# Editing a nanobody against a Campylobacter peptidase

The target is a peptidase from Campylobacter, possibly a single domain of it.

Target sequence: MENIFLCSYFAEVASKINELVKFSGKKVAFIDTAAKFEEVNFYVGEAVEILENFGAKLTRIDLSCTQDLAAQISECDEFFVADDILNTINECDIIYISGGNTFYLLSELRKSHAAQAIKDAVQAGKIYIGESAGAVVAAPDTRYATLMDENSVNVSDFTGLNLVDFFIVPHFGCEPFIEATRETMKKFGNSCDLRPINNAEFISL

Starting nanobody, numbered sequentially rather than by an antibody scheme: QLQLVESGGGLVQAGGSMRLSCAASRNIASLRVGWHRQAPGKQRELVAKIVGDFTSYADSVKGRFTISRDNTKNTVYLQMNSLKVEDTAVYYCAAQGPFSSEEYWGQGTQVTVSS

Backbone model:
């Protein structure tokens, strides 16, 4: 059974992924950390709504919330503190990582120590769904994404989750990423196994 | 850029049906497309939205309105059934790319529901 699904825009492909995964009754660890500081972030709410409409049971996780237990609990019973992140990943059927900024996501995966738990869970057969930045971090290395996202947090270790052995280029040929994705293919295409996909495509394996 | 043209509005009696069309000047696949309406003296409100196969509706129209899309015609439809006088408004089609703040709007089409 395929257990890794990498897409550009989940809302566009969700019905097709549901034919393979069957979201109804599944527990989803929904990681929205990549979108935390993004100006455009409606794709997070769309993904939540779509998954819930298919009957999934979501637990939303912000990996950056490791130090503020009391404030997080008082805001929403769906948020988890850092110690519960690992338990949520281990108990879920599906790990979902939303779009946003790749390098902020990578930084927070490292700080929270969640990266290994995610890798172990996916190797054990749990389903991984990565949208945009969440798809990019599945690669062995994320340096190829520097033309598509700003490295505002100045990460120097670009090691990805290494869930796949190729380098997905999401939003290929789609506004507002037409130039950035084309330049990425030119700069890194001779050194990386780049796999471009548009907003209506996904790769499963 | 993207041009949107609404059509199908007009006068209809309460309890009747009407279908609005939103014709796009180019391919609308992977766009978020919605119908909005603005009644006299009211704020514009989202009525229905379609992205991929996913649709959503305002509570006030659930069960009466259906949004659909035909990508081969670059057209989005709003089927409006069991119309009420309260549905009287100018109806606008809007589209937005999934990772863009830029929105495209049509000129609107008037729907008038008489008692």

Every structure and binding outcome here is a computed prediction, not a measurement.

## F99→L and S101→F

Would the binder bind better or worse after F99→L and S101→F?

Prediction: Far worse. The starting design remains the parent, the best design so far on which each variant is built.

In the binder's CDR3 loop, F99 nestles against target Y9, Y43, H171 and F177, while S101 only grazes target V40. The variant has no reliable placement on the target. Leucine is hydrophobic but lacks a flat ring to lay against those aromatic neighbours. That is a plausible cause, though the added bulk at 101 could share the blame.

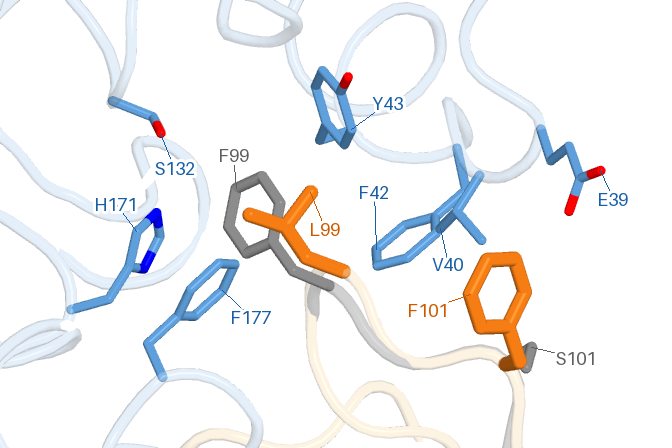
F99→L and S101→F near target V40, Y43, H171 and F177, with old side chains in gray, new ones in orange and target residues in blue. Each close-up shows one of several predicted models, with close polar atoms joined by dashes; the text counts only contacts that most of the models share.

## S30→K and Q96→M

If S30→K and Q96→M were adopted, would they be worth keeping?

Prediction: No, binding declines sharply.

Binder S30, in CDR1, lightly brushes target Y9, E12, N199 and A200, and binder Q96, in CDR3, rests on target F42. Lysine might seem a natural partner for E12, and methionine for an aromatic ring, yet no convincing complex emerges. Either edit could be responsible.

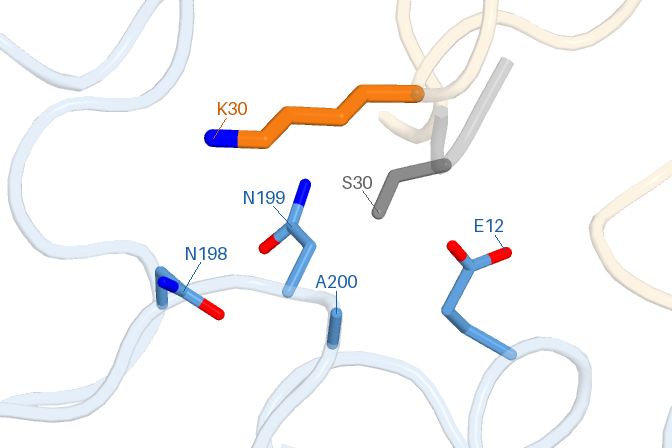
S30→K beside target E12, N198, N199 and A200.

## Q96→R and S100→G

Does the variant with Q96→R and S100→G bind more tightly or more loosely than the parent?

Prediction: Much more loosely.

Arginine puts a longer, charged side chain where Q96 meets target F42. Glycine removes a side chain that skims target V40 and F42, and may make CDR3 floppier. The binder's position becomes uncertain, and the two effects cannot be separated.

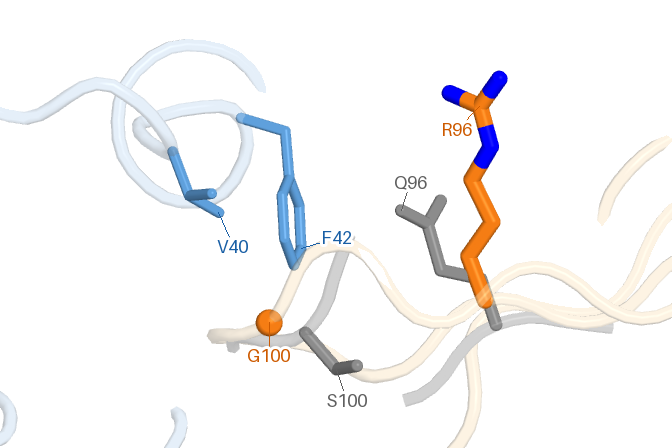
Q96→R and S100→G beside target V40 and F42.

## F54→L

Could F54→L give the binder a tighter hold?

Prediction: No, a looser hold.

Binder F54, in CDR2, lies against target E49, I50 and N53. With leucine there, the nanobody no longer settles into a dependable position. This edit comes alone, which suggests that hydrophobicity is not enough here and that the ring's size or flatness matters.

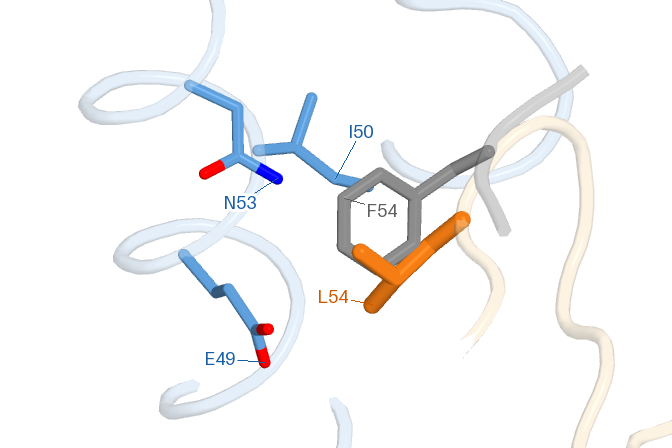
Binder F54→L beside target E49, I50 and N53.

## G52→A

Is G52→A an upgrade over the parent for binding?

Prediction: Yes, an upgrade, and A52 is carried forward.

Binder G52, in CDR2, makes a backbone hydrogen bond to E12 on a target helix, whereas A52 packs against that residue. Its neighbours shift too. Binder V51 trades target A11 for E46, and binder F54 leaves target E49 and N53 for A14 and the target's own F54, while keeping I50. The added methyl group may steady the loop and seat the ring in more hydrophobic surroundings.

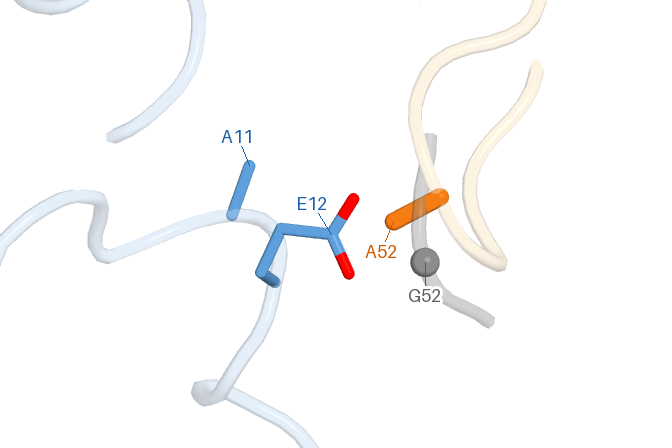
G52→A beside target A11 and E12.

## R32→I and V51→Y

Can we order R32→I with V51→Y without worrying about losing binding?

Prediction: No, binding likely drops steeply.

Binder R32, in CDR1, leans on target F42 and forms a salt bridge with E46, while binder V51 touches target Y9 and E46. Isoleucine cannot supply the charge, and tyrosine may be too large for valine's space. Both explanations are inferences, since the variant yields no trustworthy arrangement to inspect.

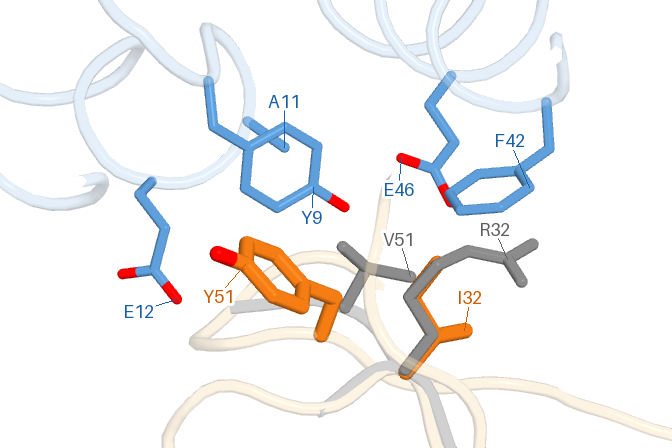
R32→I and V51→Y, laid onto the parent's pose, near target Y9, F42 and E46.

## D53→E and S101→P

Would binding be better or worse after D53→E and S101→P?

Prediction: Better, and both edits join the parent.

Binder D53, in CDR2, hardly reaches target S15 in the parent, but the longer glutamate makes a hydrogen bond to it. Binder S101 only skirts target E39 and V40, whereas proline sits against V40 and may stiffen CDR3. Binder V51 loses its packing with target Y9 along the way. Each edit firms up a contact, so neither can claim the gain alone.

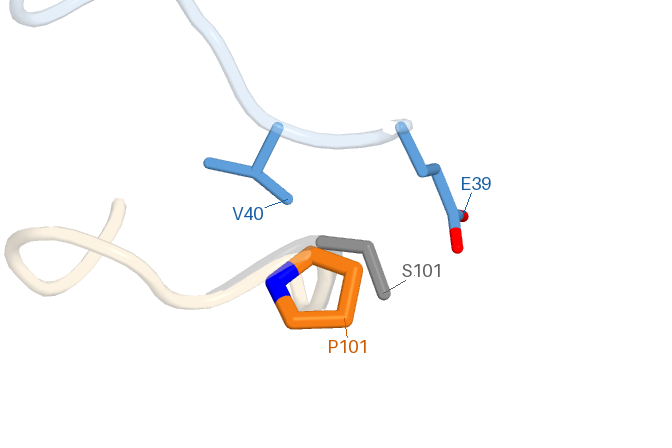
S101→P beside target E39 and V40.

## Q96→W and P98→W

Would Q96→W and P98→W be worth keeping for binding?

Prediction: No, binding declines heavily.

In the parent's CDR3, Q96 meets target F42 and P98 meets target Y9. With two tryptophans, no clear binding position is found. Aromatic partners do not guarantee room for large rings, and losing proline may also change the loop's shape.

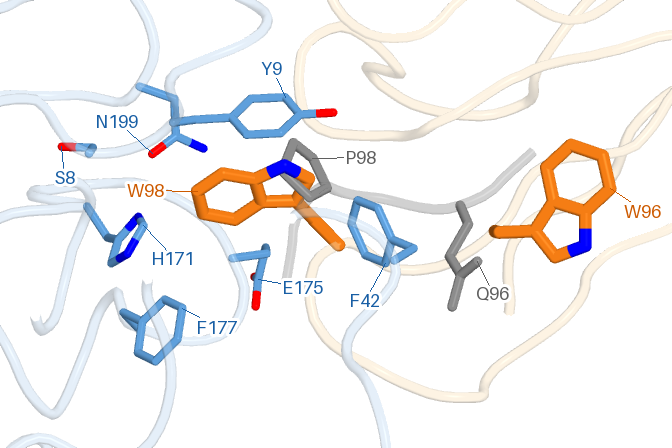
Q96→W and P98→W near target Y9, F42, H171 and F177.

## E53→Q

Does the E53→Q variant bind more tightly or more loosely than the parent?

Prediction: More loosely.

Glutamine keeps glutamate's hydrogen bond to target S15, so the contacts do not explain the loss. The two side chains are nearly the same size, which hints that the negative charge contributes.

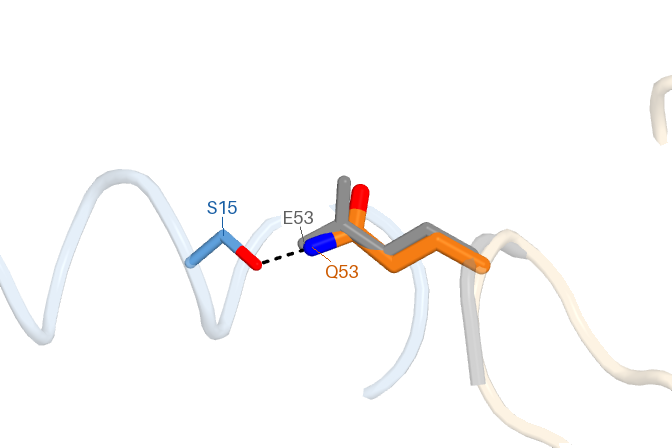
E53→Q beside target S15.

## V51→L

Could V51→L tighten the binder's hold?

Prediction: No, the hold is far looser.

Binder V51 sits against target E46. Leucine adds just one carbon and moves the branch point outward, yet the modelled complex becomes unreliable. A snug space suited to valine would account for this, and fits the earlier loss in the variant containing V51→Y.

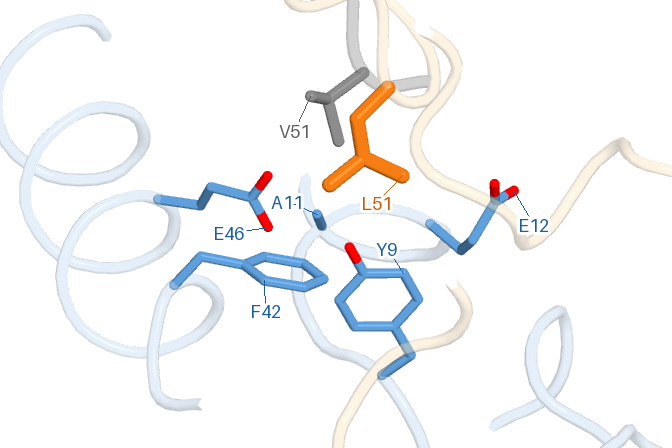
V51→L among target Y9, A11, E12, F42 and E46.

## P101→Y

Is P101→Y an upgrade for binding?

Prediction: No, a downgrade.

Binder P101 contacts target V40, and tyrosine reaches both V40 and E39. Touching more of the target does not help here. Proline's value may lie in restraining the CDR3 backbone, which tyrosine cannot do in the same way.

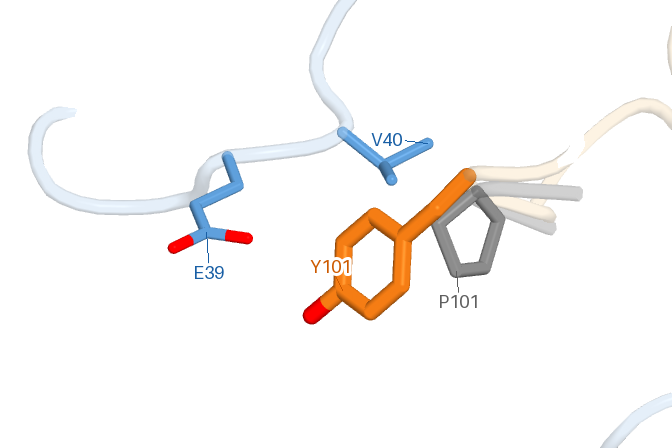
P101→Y beside target E39 and V40.

## G97→A

Can we order G97→A without fear of losing binding?

Prediction: Yes, binding should hold steady. With no clear gain, the parent keeps G97.

Binder G97, in CDR3, makes only glancing contact with target F42, while alanine rests on target E175. Binder R26 also gains a salt bridge to E175, V51 regains target Y9, and S100 meets target P176. Why these additions bring no benefit is unclear, though contacts with the target loop carrying E175 and P176 may be worth little.

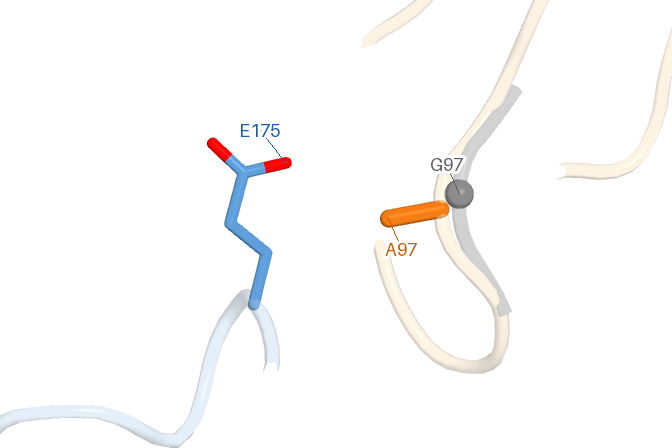
G97→A beside target E175.

## Q96→Y

Would the binder bind better or worse after Q96→Y?

Prediction: Far worse.

One might expect tyrosine to stack on target F42, where glutamine lies. Instead it makes no lasting contact with the target, and binder F99 loses its packing against target S132. The ring probably fits poorly and disturbs the rest of CDR3. Unlike the earlier paired edits, this variant shows that a change at 96 alone can be costly.

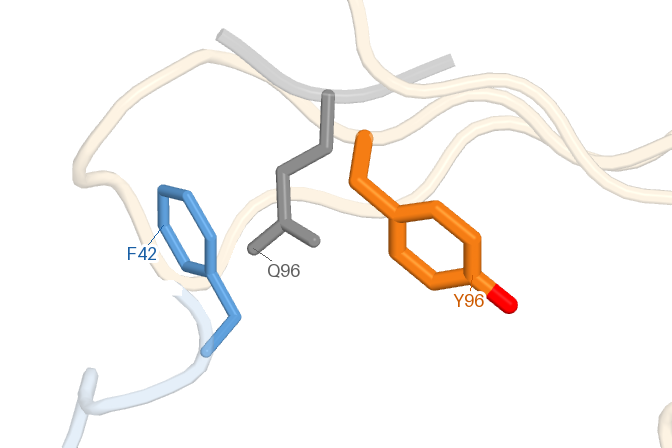
Q96→Y beside target F42.

## R32→H

If R32→H were adopted, would it earn its place?

Prediction: No, binding falls greatly.

Binder R32 provides both packing on target F42 and the salt bridge to target E46. Histidine is shorter and mostly uncharged at neutral pH, and the variant cannot be placed with confidence. Reach and positive charge both seem to matter, consistent with the variant containing R32→I.

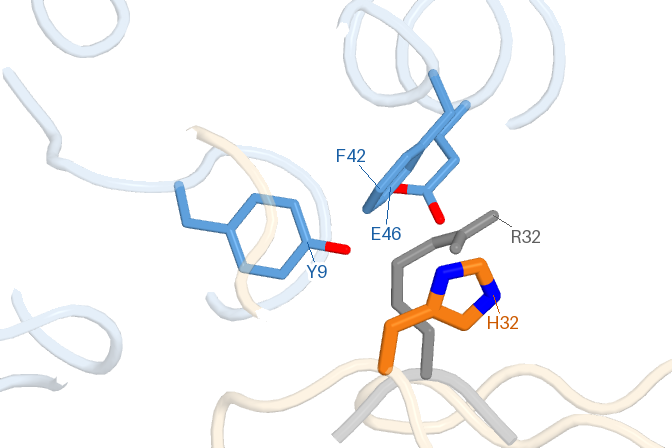
R32→H near target Y9, F42 and E46.

## F54→I and P101→R

With F54→I and P101→R, does the nanobody bind more tightly or more loosely than the parent?

Prediction: Far more loosely.

In the parent, binder F54 occupies a hydrophobic patch of target A14, I50 and F54, and P101 rests on target V40. The variant has no well-defined docking position. Replacing either residue alone has already hurt, so losing the ring and losing the proline may both contribute.

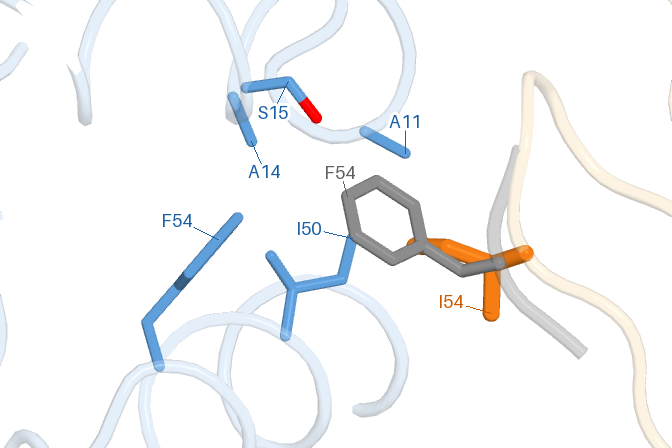
Binder F54→I near target A14, I50 and F54.

## S30→H and L31→D

Could S30→H and L31→D give the binder a tighter hold?

Prediction: Yes, a tighter hold, and both edits are carried forward.

Binder S30 scarcely touches target E12, whereas histidine both lies against it and forms a hydrogen bond to it. A ring NH is a good donor for a carboxylate. Binder position 31 has no steady target contact as either leucine or aspartate. The visible change is at H30, but D31 could help indirectly, and no variant separates them.

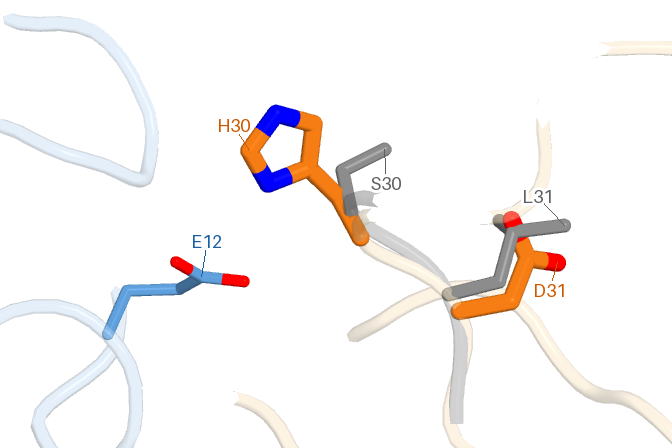
S30→H and L31→D beside target E12.

## F54→H and G97→M

Are F54→H and G97→M together an upgrade for binding?

Prediction: No, a sideways move, and the parent stays.

Binder H54 keeps contact with target I50 and F54, exchanges A14 for A11, and hydrogen bonds to the A11 backbone. Binder M97 reaches target E175, where glycine only grazed F42. Elsewhere, binder V51 regains target Y9, while H30 loses its packing on target E12 and F99 its packing on target E131. Gains and losses may cancel. Histidine's flat ring may also stand in for phenylalanine better than leucine or isoleucine does, though the paired edit leaves that uncertain.

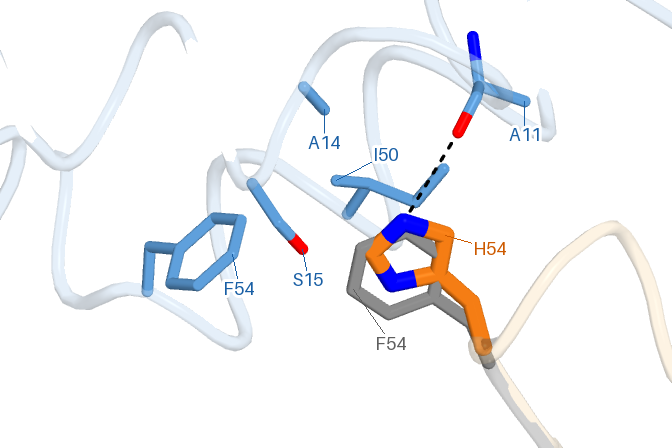
Binder F54→H near target A11, A14, I50 and F54.

## The final design

The best design carries S30→H, L31→D, G52→A, D53→E and S101→P. It is predicted to bind far better than the starting nanobody, with moderate confidence in the modelled interface.

Final sequence: QLQLVESGGGLVQAGGSMRLSCAASRNIAHDRVGWHRQAPGKQRELVAKIVAEFTSYADSVKGRFTISRDNTKNTVYLQMNSLKVEDTAVYYCAAQGPFSPEEYWGQGTQVTVSS

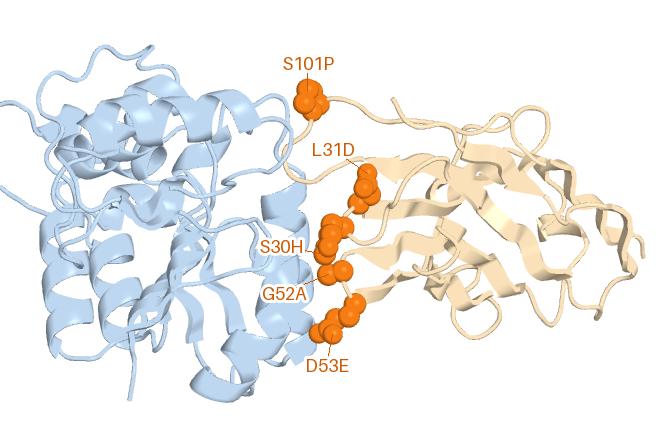
The whole final complex, with the target in pale blue, the binder in pale orange and side chains that differ from the start as orange spheres.

## What does this target want from a binder?

The predictions favor two aromatic anchors. Binder F99 sits among target Y9, Y43, E131, S132, H171 and F177, with binder P98 alongside on Y9. Binder F54 covers the helical patch of target A14, I50 and F54, where histidine may also be tolerated. Around target F42 and E46, they favor a long, positive R32, a compact V51 and a slender, neutral Q96. In the final model, binder K49 adds a salt bridge to target E49, although no variant tests it.

The predicted gains come from modest edits around this core. Alanine at binder position 52, against target A11 and E12, is the only one shown to help alone. The others arrive in pairs: glutamate at 53 reaching target S15 with proline at 101 on target V40, and histidine at 30 bonding to target E12 with aspartate at 31.

The predictions argue against swapping the anchor rings for aliphatic side chains, enlarging V51, replacing Q96 or P101, and removing the charge from R32 or E53. Extra contact with target E175 brings no clear benefit, so they favor preserving the fit of the core over simply touching more of the target.